Client: My target is a putative phage metallopeptidase domain-containing protein. The site mixes greasy helix surfaces with charged side chains and exposed backbone, so a binder has to cover hydrophobic patches without stranding polar groups. How does a nanobody manage that?

The target sequence is: MEHRQINENYRVIAEKLIAQEPALAYIKDSRVKITYLESDSTKKDGRERLVLGECEKVAAKNRWAIPSDFTITLFRNNLVGLSEEQIKTVMFHELLHVGIEPGADGEETYSVRKHDLEDFKEIIDRYGTDWSRVARKAE

The starting nanobody is: QWQLVESGGGLVQAGGSLRLSCTASGFTDDNLTMGWYRQTAGNEREWVAFISSGGSTNYADSVKGRFTISRDNAKNTVYLQMNSLKPEDTAVYYCAAVSFIEDVKSWGQGTPVTVSS

Here is the predicted structure of the unmutated complex.
């Protein structure tokens, strides 16, 4: 049985990204609430590849237990061998799935932005999924 | 689709050397991080070494100074030069590739390495 739990280190990583990255300013400027989890599952996709993370919208019926709009879960066993900067890149990818639209009355409407490989590739390339570019910036 | 093909494993005496290769094909992401894990019977896979698309390397403590990872981006191939081999290096060595665009990691079939004392 899969076990999930809150991971405070993932939250810290995510909040730094939201504060610092222009591509995530729409999250910083919103009222969205996100819970950050780790999972012990070795989750695979339909092509037998190990999934590193996921972003899910919290169903209304579960808000009593998870008082957030989204959960972002990283699969800790699938992250083995990745550096801190690479885990940060995984979190950045998951944060890009958070969709926020204004409603007619100023209410925020939430969705999981669907994977469009070309859109995510362009954004990730611009904001540093390449380890060598990220490492050079840190110098 | 995604294929990772390892080669270069075999039997070698302690103190000897081997060079492993892994060629990746079927990938749409040109910015793969590639590397090696190993697994002994009855144990979990442990990471050995990784190299980013830009050439930055990282090694497990147990292999630092003895193993060198390198890559040829034009061939989408990663190499592991293993020197000063010890019996505890005996394992099945798995090539791995990570795509941060697709947020996934894949493994090869493995190549066995036996280091005899």
């Amino acid at each position: 049985m899969e076990h999930r739990q809150i991971n405070e280190n993932y939250r810290v990583i995510a909040e730094k990204l939201i504060a610092q990255e222009p591509a995530l300013a729409y999250i910083k400027d919103s009222r969205v609430k996100i819970t950050y989890l780790e999972s012990d599952s070795t989750k695979k996709d339909g092509r037998e590849r190990l999934v590193l993370g996921e972003c899910e919208k919290v169903a209304a019926k579960n808000r009593w237990a998870i008082p957030s709009d989204f959960t972002i879960t990283l699969f800790r066993n699938n992250l083995v061998g990745l550096s801190e900067e690479q885990i940060k890149t995984v979190m950045f990818h998951e944060l890009l799935h958070v969709g926020i639209e204004p409603g007619a009355d100023g209410e925020e409407t939430y969705s999981v932005r669907k994977h469009d490989l070309e859109d995510f590739k362009e954004i990730i390339d611009r904001y540093g999924t390449d380890w060598s570019r990220v490492a050079r910036k840190a110098e | 689709q995604w294929q990772l093909v390892e080669s270069g494993g075999g039997l070698v005496q302690a103190g000897g050397s081997l060079r492993l290769s892994c060629t990746a094909s079927g990938f749409t992401d040109d910015n793969l991080t590639m590397g090696w894990y190993r697994q002994t019977a009855g144990n979990e896979r442990e990471w050995v070494a990784f190299i980013s698309s830009g050439g930055s390397t990282n090694y497990a403590d147990s292999v630092k100074g003895r193993f060198t990872i390198s890559r040829d981006n034009a061939k989408n191939t990663v190499y592991l030069q293993m020197n000063s081999l010890k019996p505890e290096d005996t394992a099945v060595y798995y090539c791995a590739a990570v795509s941060f665009i697709e947020d996934v990691k894949s493994w090869g079939q493995g190549t066995p390495v036996t280091v005899s004392s």

Consultant: Mostly through CDR3, which lies against the target's helices and pairs with the backbone of its L50 and L52. Numbering is sequential along each chain. Every structure and effect on binding here is computed, not measured. Each variant is compared with the reference, meaning the best design so far.

Client: If we introduce T28L and K105P, should we expect the binder to improve?

Consultant: No, expect a large decline, with no reliable pose. Binder T28 only grazes the target, but K105 makes a backbone hydrogen bond with target L50. Proline lacks an amide hydrogen and restricts the backbone, so it plausibly disrupts that pairing, though the two mutations aren't separated.

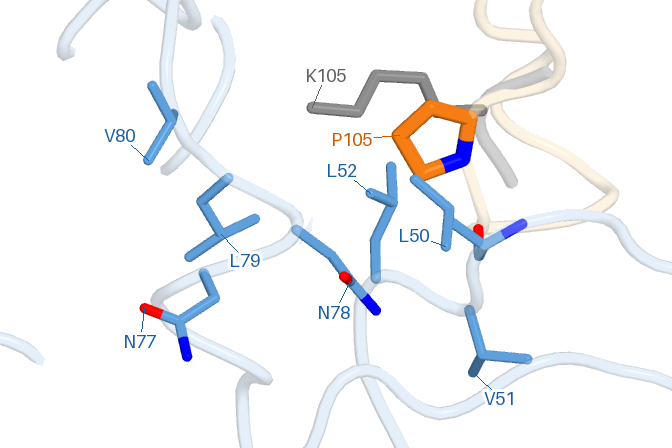
K105P laid onto the reference pose near target L50 and N78, with the old side chain gray, the new one orange and target residues blue. Here and below, any dashes link polar atoms that lie close in one sampled model; the description keeps to bonds found in a majority of the models.

Client: Would S52T with S53I hurt the binder's grip?

Consultant: No, it is predicted to improve it, and this becomes the reference. Neither CDR2 position has a steady contact before or after, and hydrogen bonds from binder T33 to target Q86 and binder D103 to target G53 disappear. The contacts don't explain the gain.

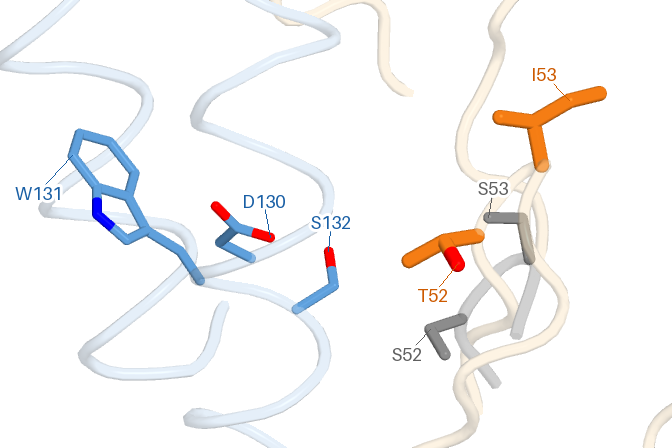
S52T and S53I beside target D130, W131 and S132.

Client: Is the F100D, V104A variant going to bind worse?

Consultant: Yes, far worse by prediction, and it can't be placed with confidence. In CDR3, F100 rests on the target's helical Q86, T89 and V90, and V104 on target R49 and L50. Aspartate puts a charge where a ring was covered, and alanine offers less surface. Either could be costly.

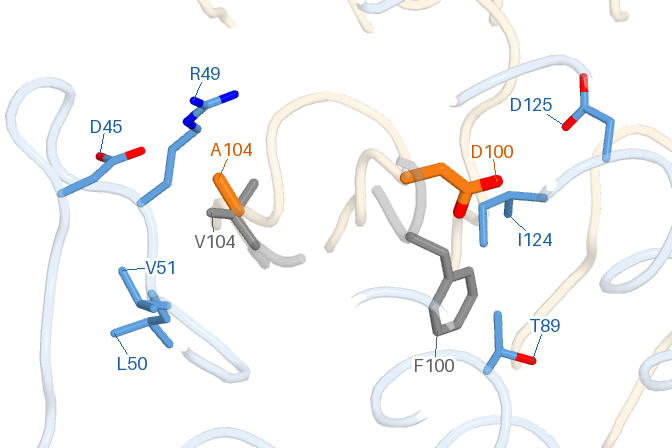
F100D and V104A laid onto the reference pose near target R49, L50 and T89.

Client: Quick sanity check on N31S with D103N: gain, loss, or wash?

Consultant: A large predicted gain, and both are carried forward. Binder D103 sits near target E94, one negative charge beside another. Neutral asparagine keeps the backbone pairing with target L52, hydrogen-bonds to E94 and the V90 backbone, and nestles against L52, V90 and H93. In CDR1, S31 gives up a hydrogen bond to target D125. Trading repulsion for bonding is the likelier cause, although D103N isn't tested alone.

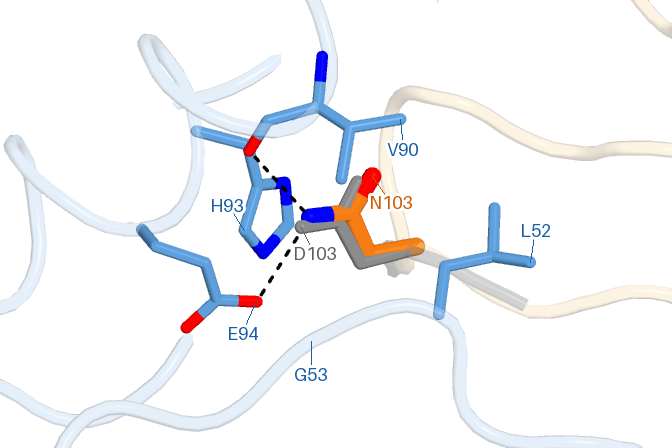
D103N among target L52, V90, H93 and E94.

Client: Should we expect an improvement from I101L and E102Y?

Consultant: No, expect a steep decline. Binder I101 touches target K121 and I124, and its backbone bonds to H93. Leucine lies against L117, F120 and I124 but loses that bond. Tyrosine trades binder E102's salt bridge with target R49 for contact with H115. The new packing probably can't repay those polar losses.

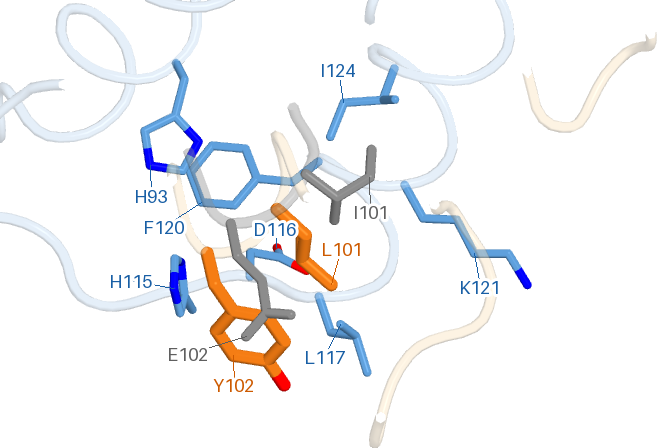
I101L and E102Y with target H93, H115, L117, F120 and I124.

Client: Would G55L with S99G weaken the binder's hold?

Consultant: Yes, modelled binding is much weaker, with no dependable pose. Binder G55 in CDR2 only brushes target D130, as S99 in CDR3 does target L52, so contacts explain little. Removing one glycine and adding another may alter the shape or flexibility of these loops.

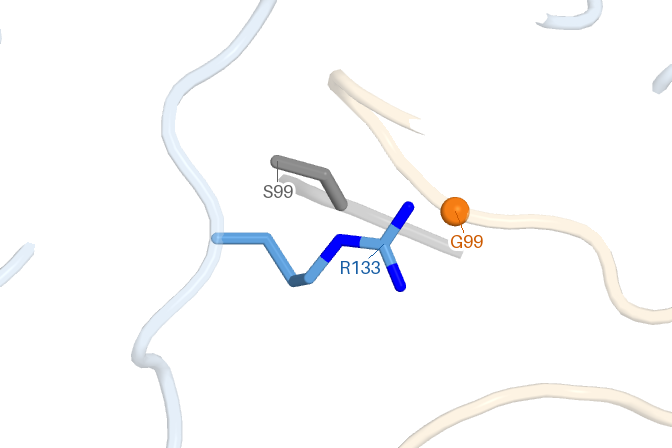
S99G shown with target R133.

Client: Is F100Y with N103L going to bind worse?

Consultant: Yes, much worse in the prediction. Tyrosine keeps most of the ring's contacts, exchanging target L82 for T129. Leucine fills the space at binder position 103 but cannot hydrogen-bond to target V90 or E94. Covering those polar groups without a partner is a likely penalty, though the tyrosine may contribute.

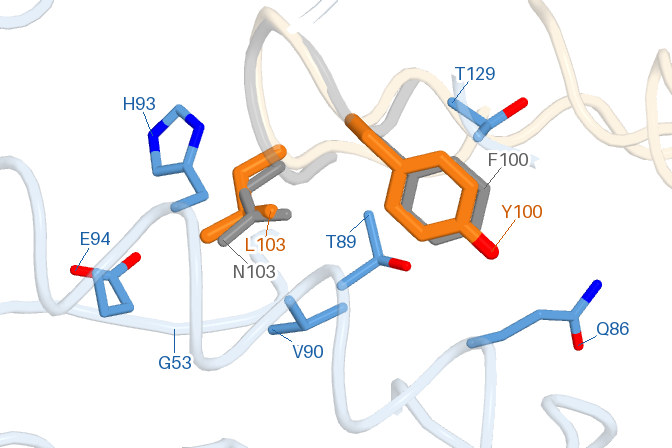
F100Y and N103L with target Q86, T89, V90, E94 and T129.

Client: And I101L with N103L: gain, loss, or wash?

Consultant: A large predicted loss. The binder again forfeits both side-chain hydrogen bonds of N103, and L101 lacks the backbone bond to target H93. F100 is unchanged here, which strengthens the suspicion against leucine at 103 without isolating it.

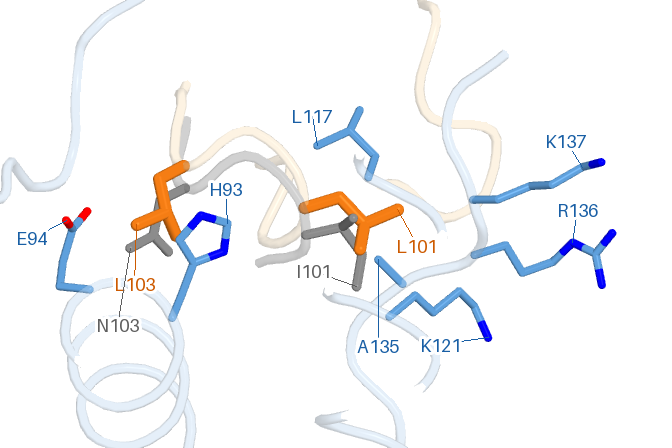
I101L and N103L near target H93, E94, L117 and K121.

Client: If we introduce G54S and F100H, should the binder improve?

Consultant: No, expect a sharp drop. Binder position 54 stays at the fringe of the interface. Histidine at 100 still meets target Q86 and T89 but loses L82 and V90, and binder F50 also lets go of L82. A smaller, more polar ring seems a poorer match for that hydrophobic patch.

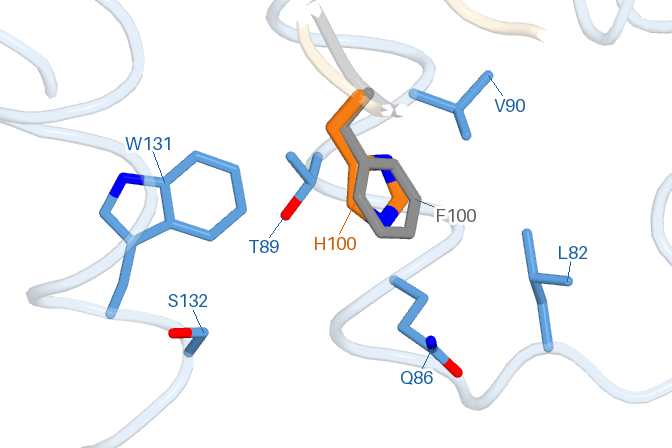
F100H with target L82, Q86, T89 and V90.

Client: Would the F50D, T52Q variant hurt the grip?

Consultant: Yes, it is expected to weaken it greatly. In the reference's CDR2, F50 covers target G81 and L82, and T52 by now has a hydrogen bond to target D130. Both replacements hardly reach the target. The pose moves, and binder V98 and F100 lose target L82 too, suggesting that these hydrophobic contacts support one another.

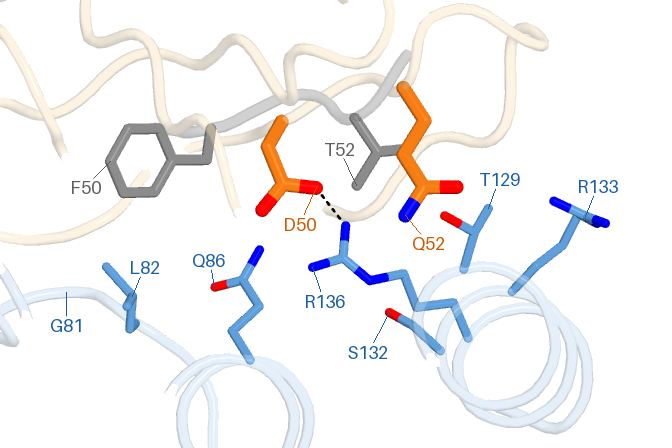
F50D and T52Q near target G81, L82, Q86, T129 and S132.

Client: Will F100H with I101L bind worse?

Consultant: Yes, computed binding is far worse. Histidine again loses target L82 and V90, while L101 only skims the surface and drops its bond to target H93. The binder shifts, and its W47 and F50 leave target G81. These neighboring CDR3 residues may together help seat the whole nanobody.

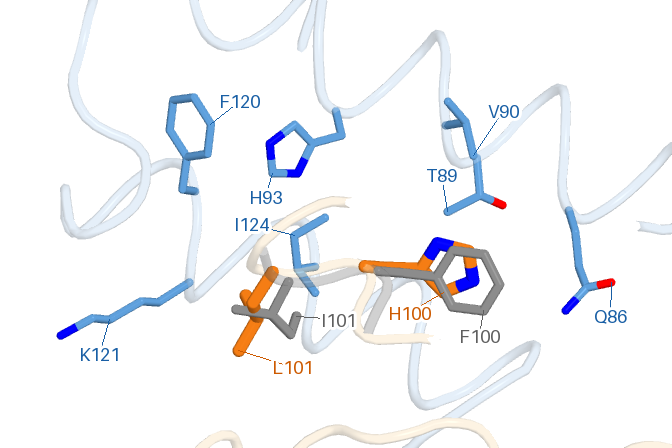
F100H and I101L with target Q86, T89, V90, H93 and I124.

Client: Quick check on T52S with K105L: gain, loss, or wash?

Consultant: A predicted gain, making this the reference. The restored serine at 52 touches target W131 instead of bonding to D130. Leucine at 105 gives up target N78 but keeps both backbone pairing and packing with L50, so lysine's charge appears dispensable. Elsewhere, binder T33 and N58 gain hydrogen bonds while W2 and Y37 lose theirs. Neither mutation can take sole credit.

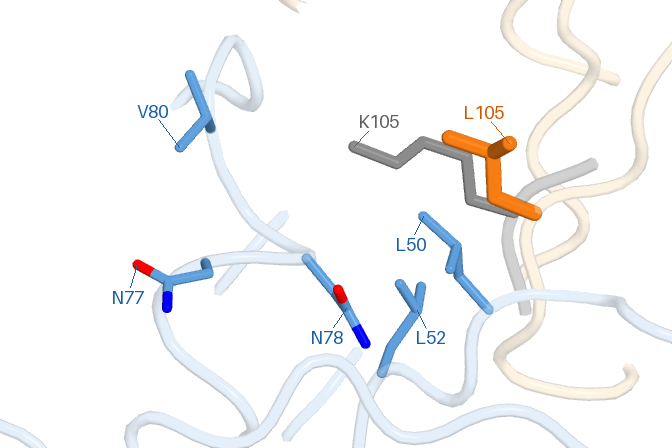
K105L beside target L50, L52, N78 and V80.

Client: Should we expect T33R and N103D to improve things?

Consultant: No, expect a large decline, and no trustworthy pose emerges. In the reference, CDR1's T33 hydrogen-bonds to target Q86, where arginine may be too long. Aspartate at binder position 103 would return a negative charge to the neighborhood of target E94. Without a pose, both explanations are tentative.

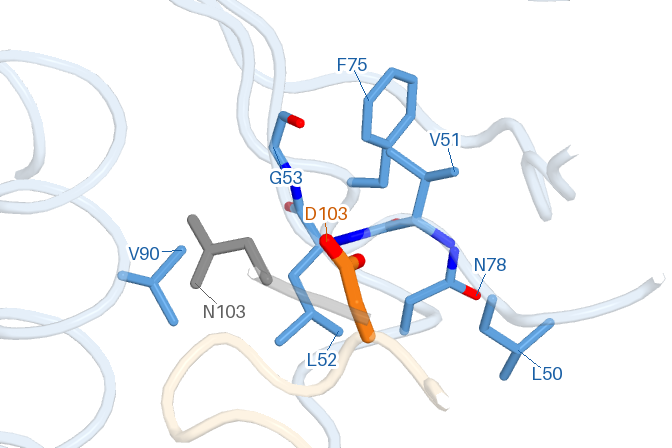
N103D laid onto the reference pose near target L52, G53 and V90.

Client: Would I101L with N103D loosen the binder's hold?

Consultant: Yes, by a wide predicted margin. Binder D103 gains a bond to the target's G53 backbone, but loses those to V90 and E94 and sits close to E94's like charge. Binder L101 keeps its bond to target H93 this time, while exchanging L117 and I124 for K121. Repulsion fits the other comparisons of aspartate with asparagine, though leucine may add to the cost.

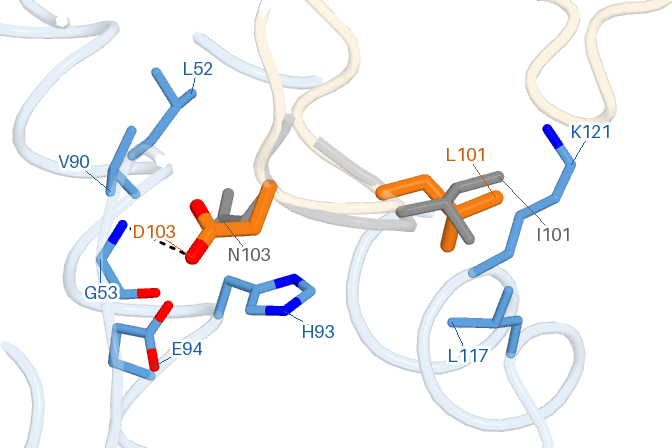
I101L and N103D with target G53, V90, H93, E94 and K121.

Client: Is the N103H, S106Y variant going to bind worse?

Consultant: Yes, it is predicted to be far worse. Histidine retains the hydrogen bonds to target V90 and E94, and tyrosine at the end of CDR3 keeps contact with target R49 and adds a bond to it. Those contacts don't explain the loss. However, the pose shifts, binder I101 leaves target F120, and binder W107 loses its bond to target E48. Extra bulk at either position may be responsible.

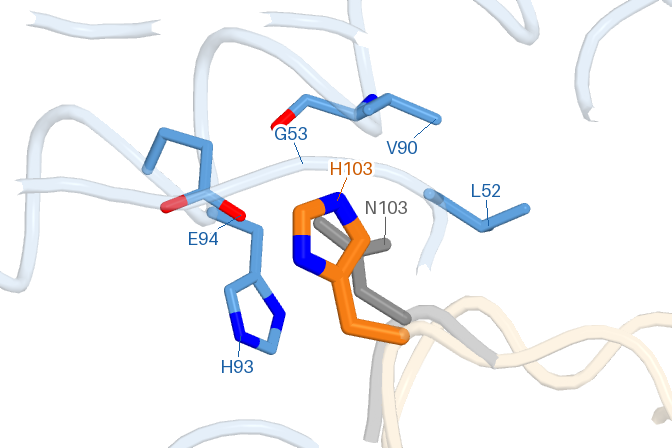
N103H among target L52, G53, V90, H93 and E94.

Client: Which design ranks highest overall?

Consultant: The reference reached with T52S and K105L. It differs from the start by N31S, S53I, D103N and K105L, and is predicted to bind far better, with a confidently modelled interface.

Its sequence is: QWQLVESGGGLVQAGGSLRLSCTASGFTDDSLTMGWYRQTAGNEREWVAFISIGGSTNYADSVKGRFTISRDNAKNTVYLQMNSLKPEDTAVYYCAAVSFIENVLSWGQGTPVTVSS

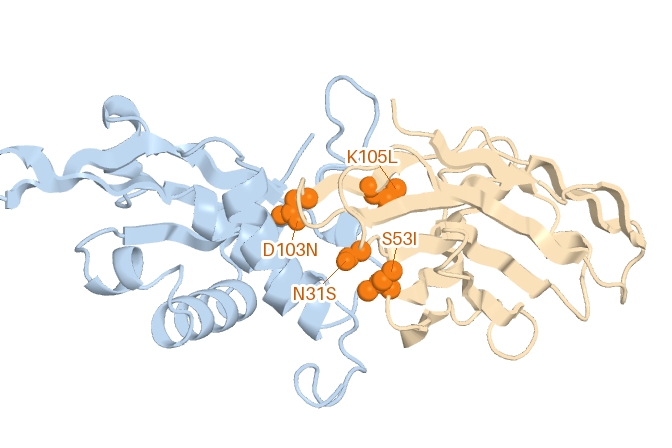
The whole final complex, with the target pale blue, the binder pale orange and side chains that differ from the start as orange spheres.

Client: So what does this target want from a binder?

Consultant: The predictions favor a CDR3 that combines hydrophobic packing with well-placed polar groups. That means phenylalanine at 100 against target L82 and V90, isoleucine at 101 against target L117, F120 and I124, and glutamate at 102 opposite target R49. At 103 they favor asparagine, which is compact, neutral and able to donate hydrogen bonds to target E94 and the V90 backbone. Binder positions 103 and 105 should keep their backbone pairing with target L52 and L50, and leucine serves at 105. Outside CDR3, binder F50 covers target G81 and L82, and binder T33 bonds to target Q86.

The predictions disfavor variants with acidic, greasy or bulkier residues at 103, more polar replacements for either phenylalanine, leucine at 101, or proline at 105. Even loop positions with little contact, such as binder G55 and S99, deserve caution. Because the mutations come in pairs, each single-position preference remains an inference.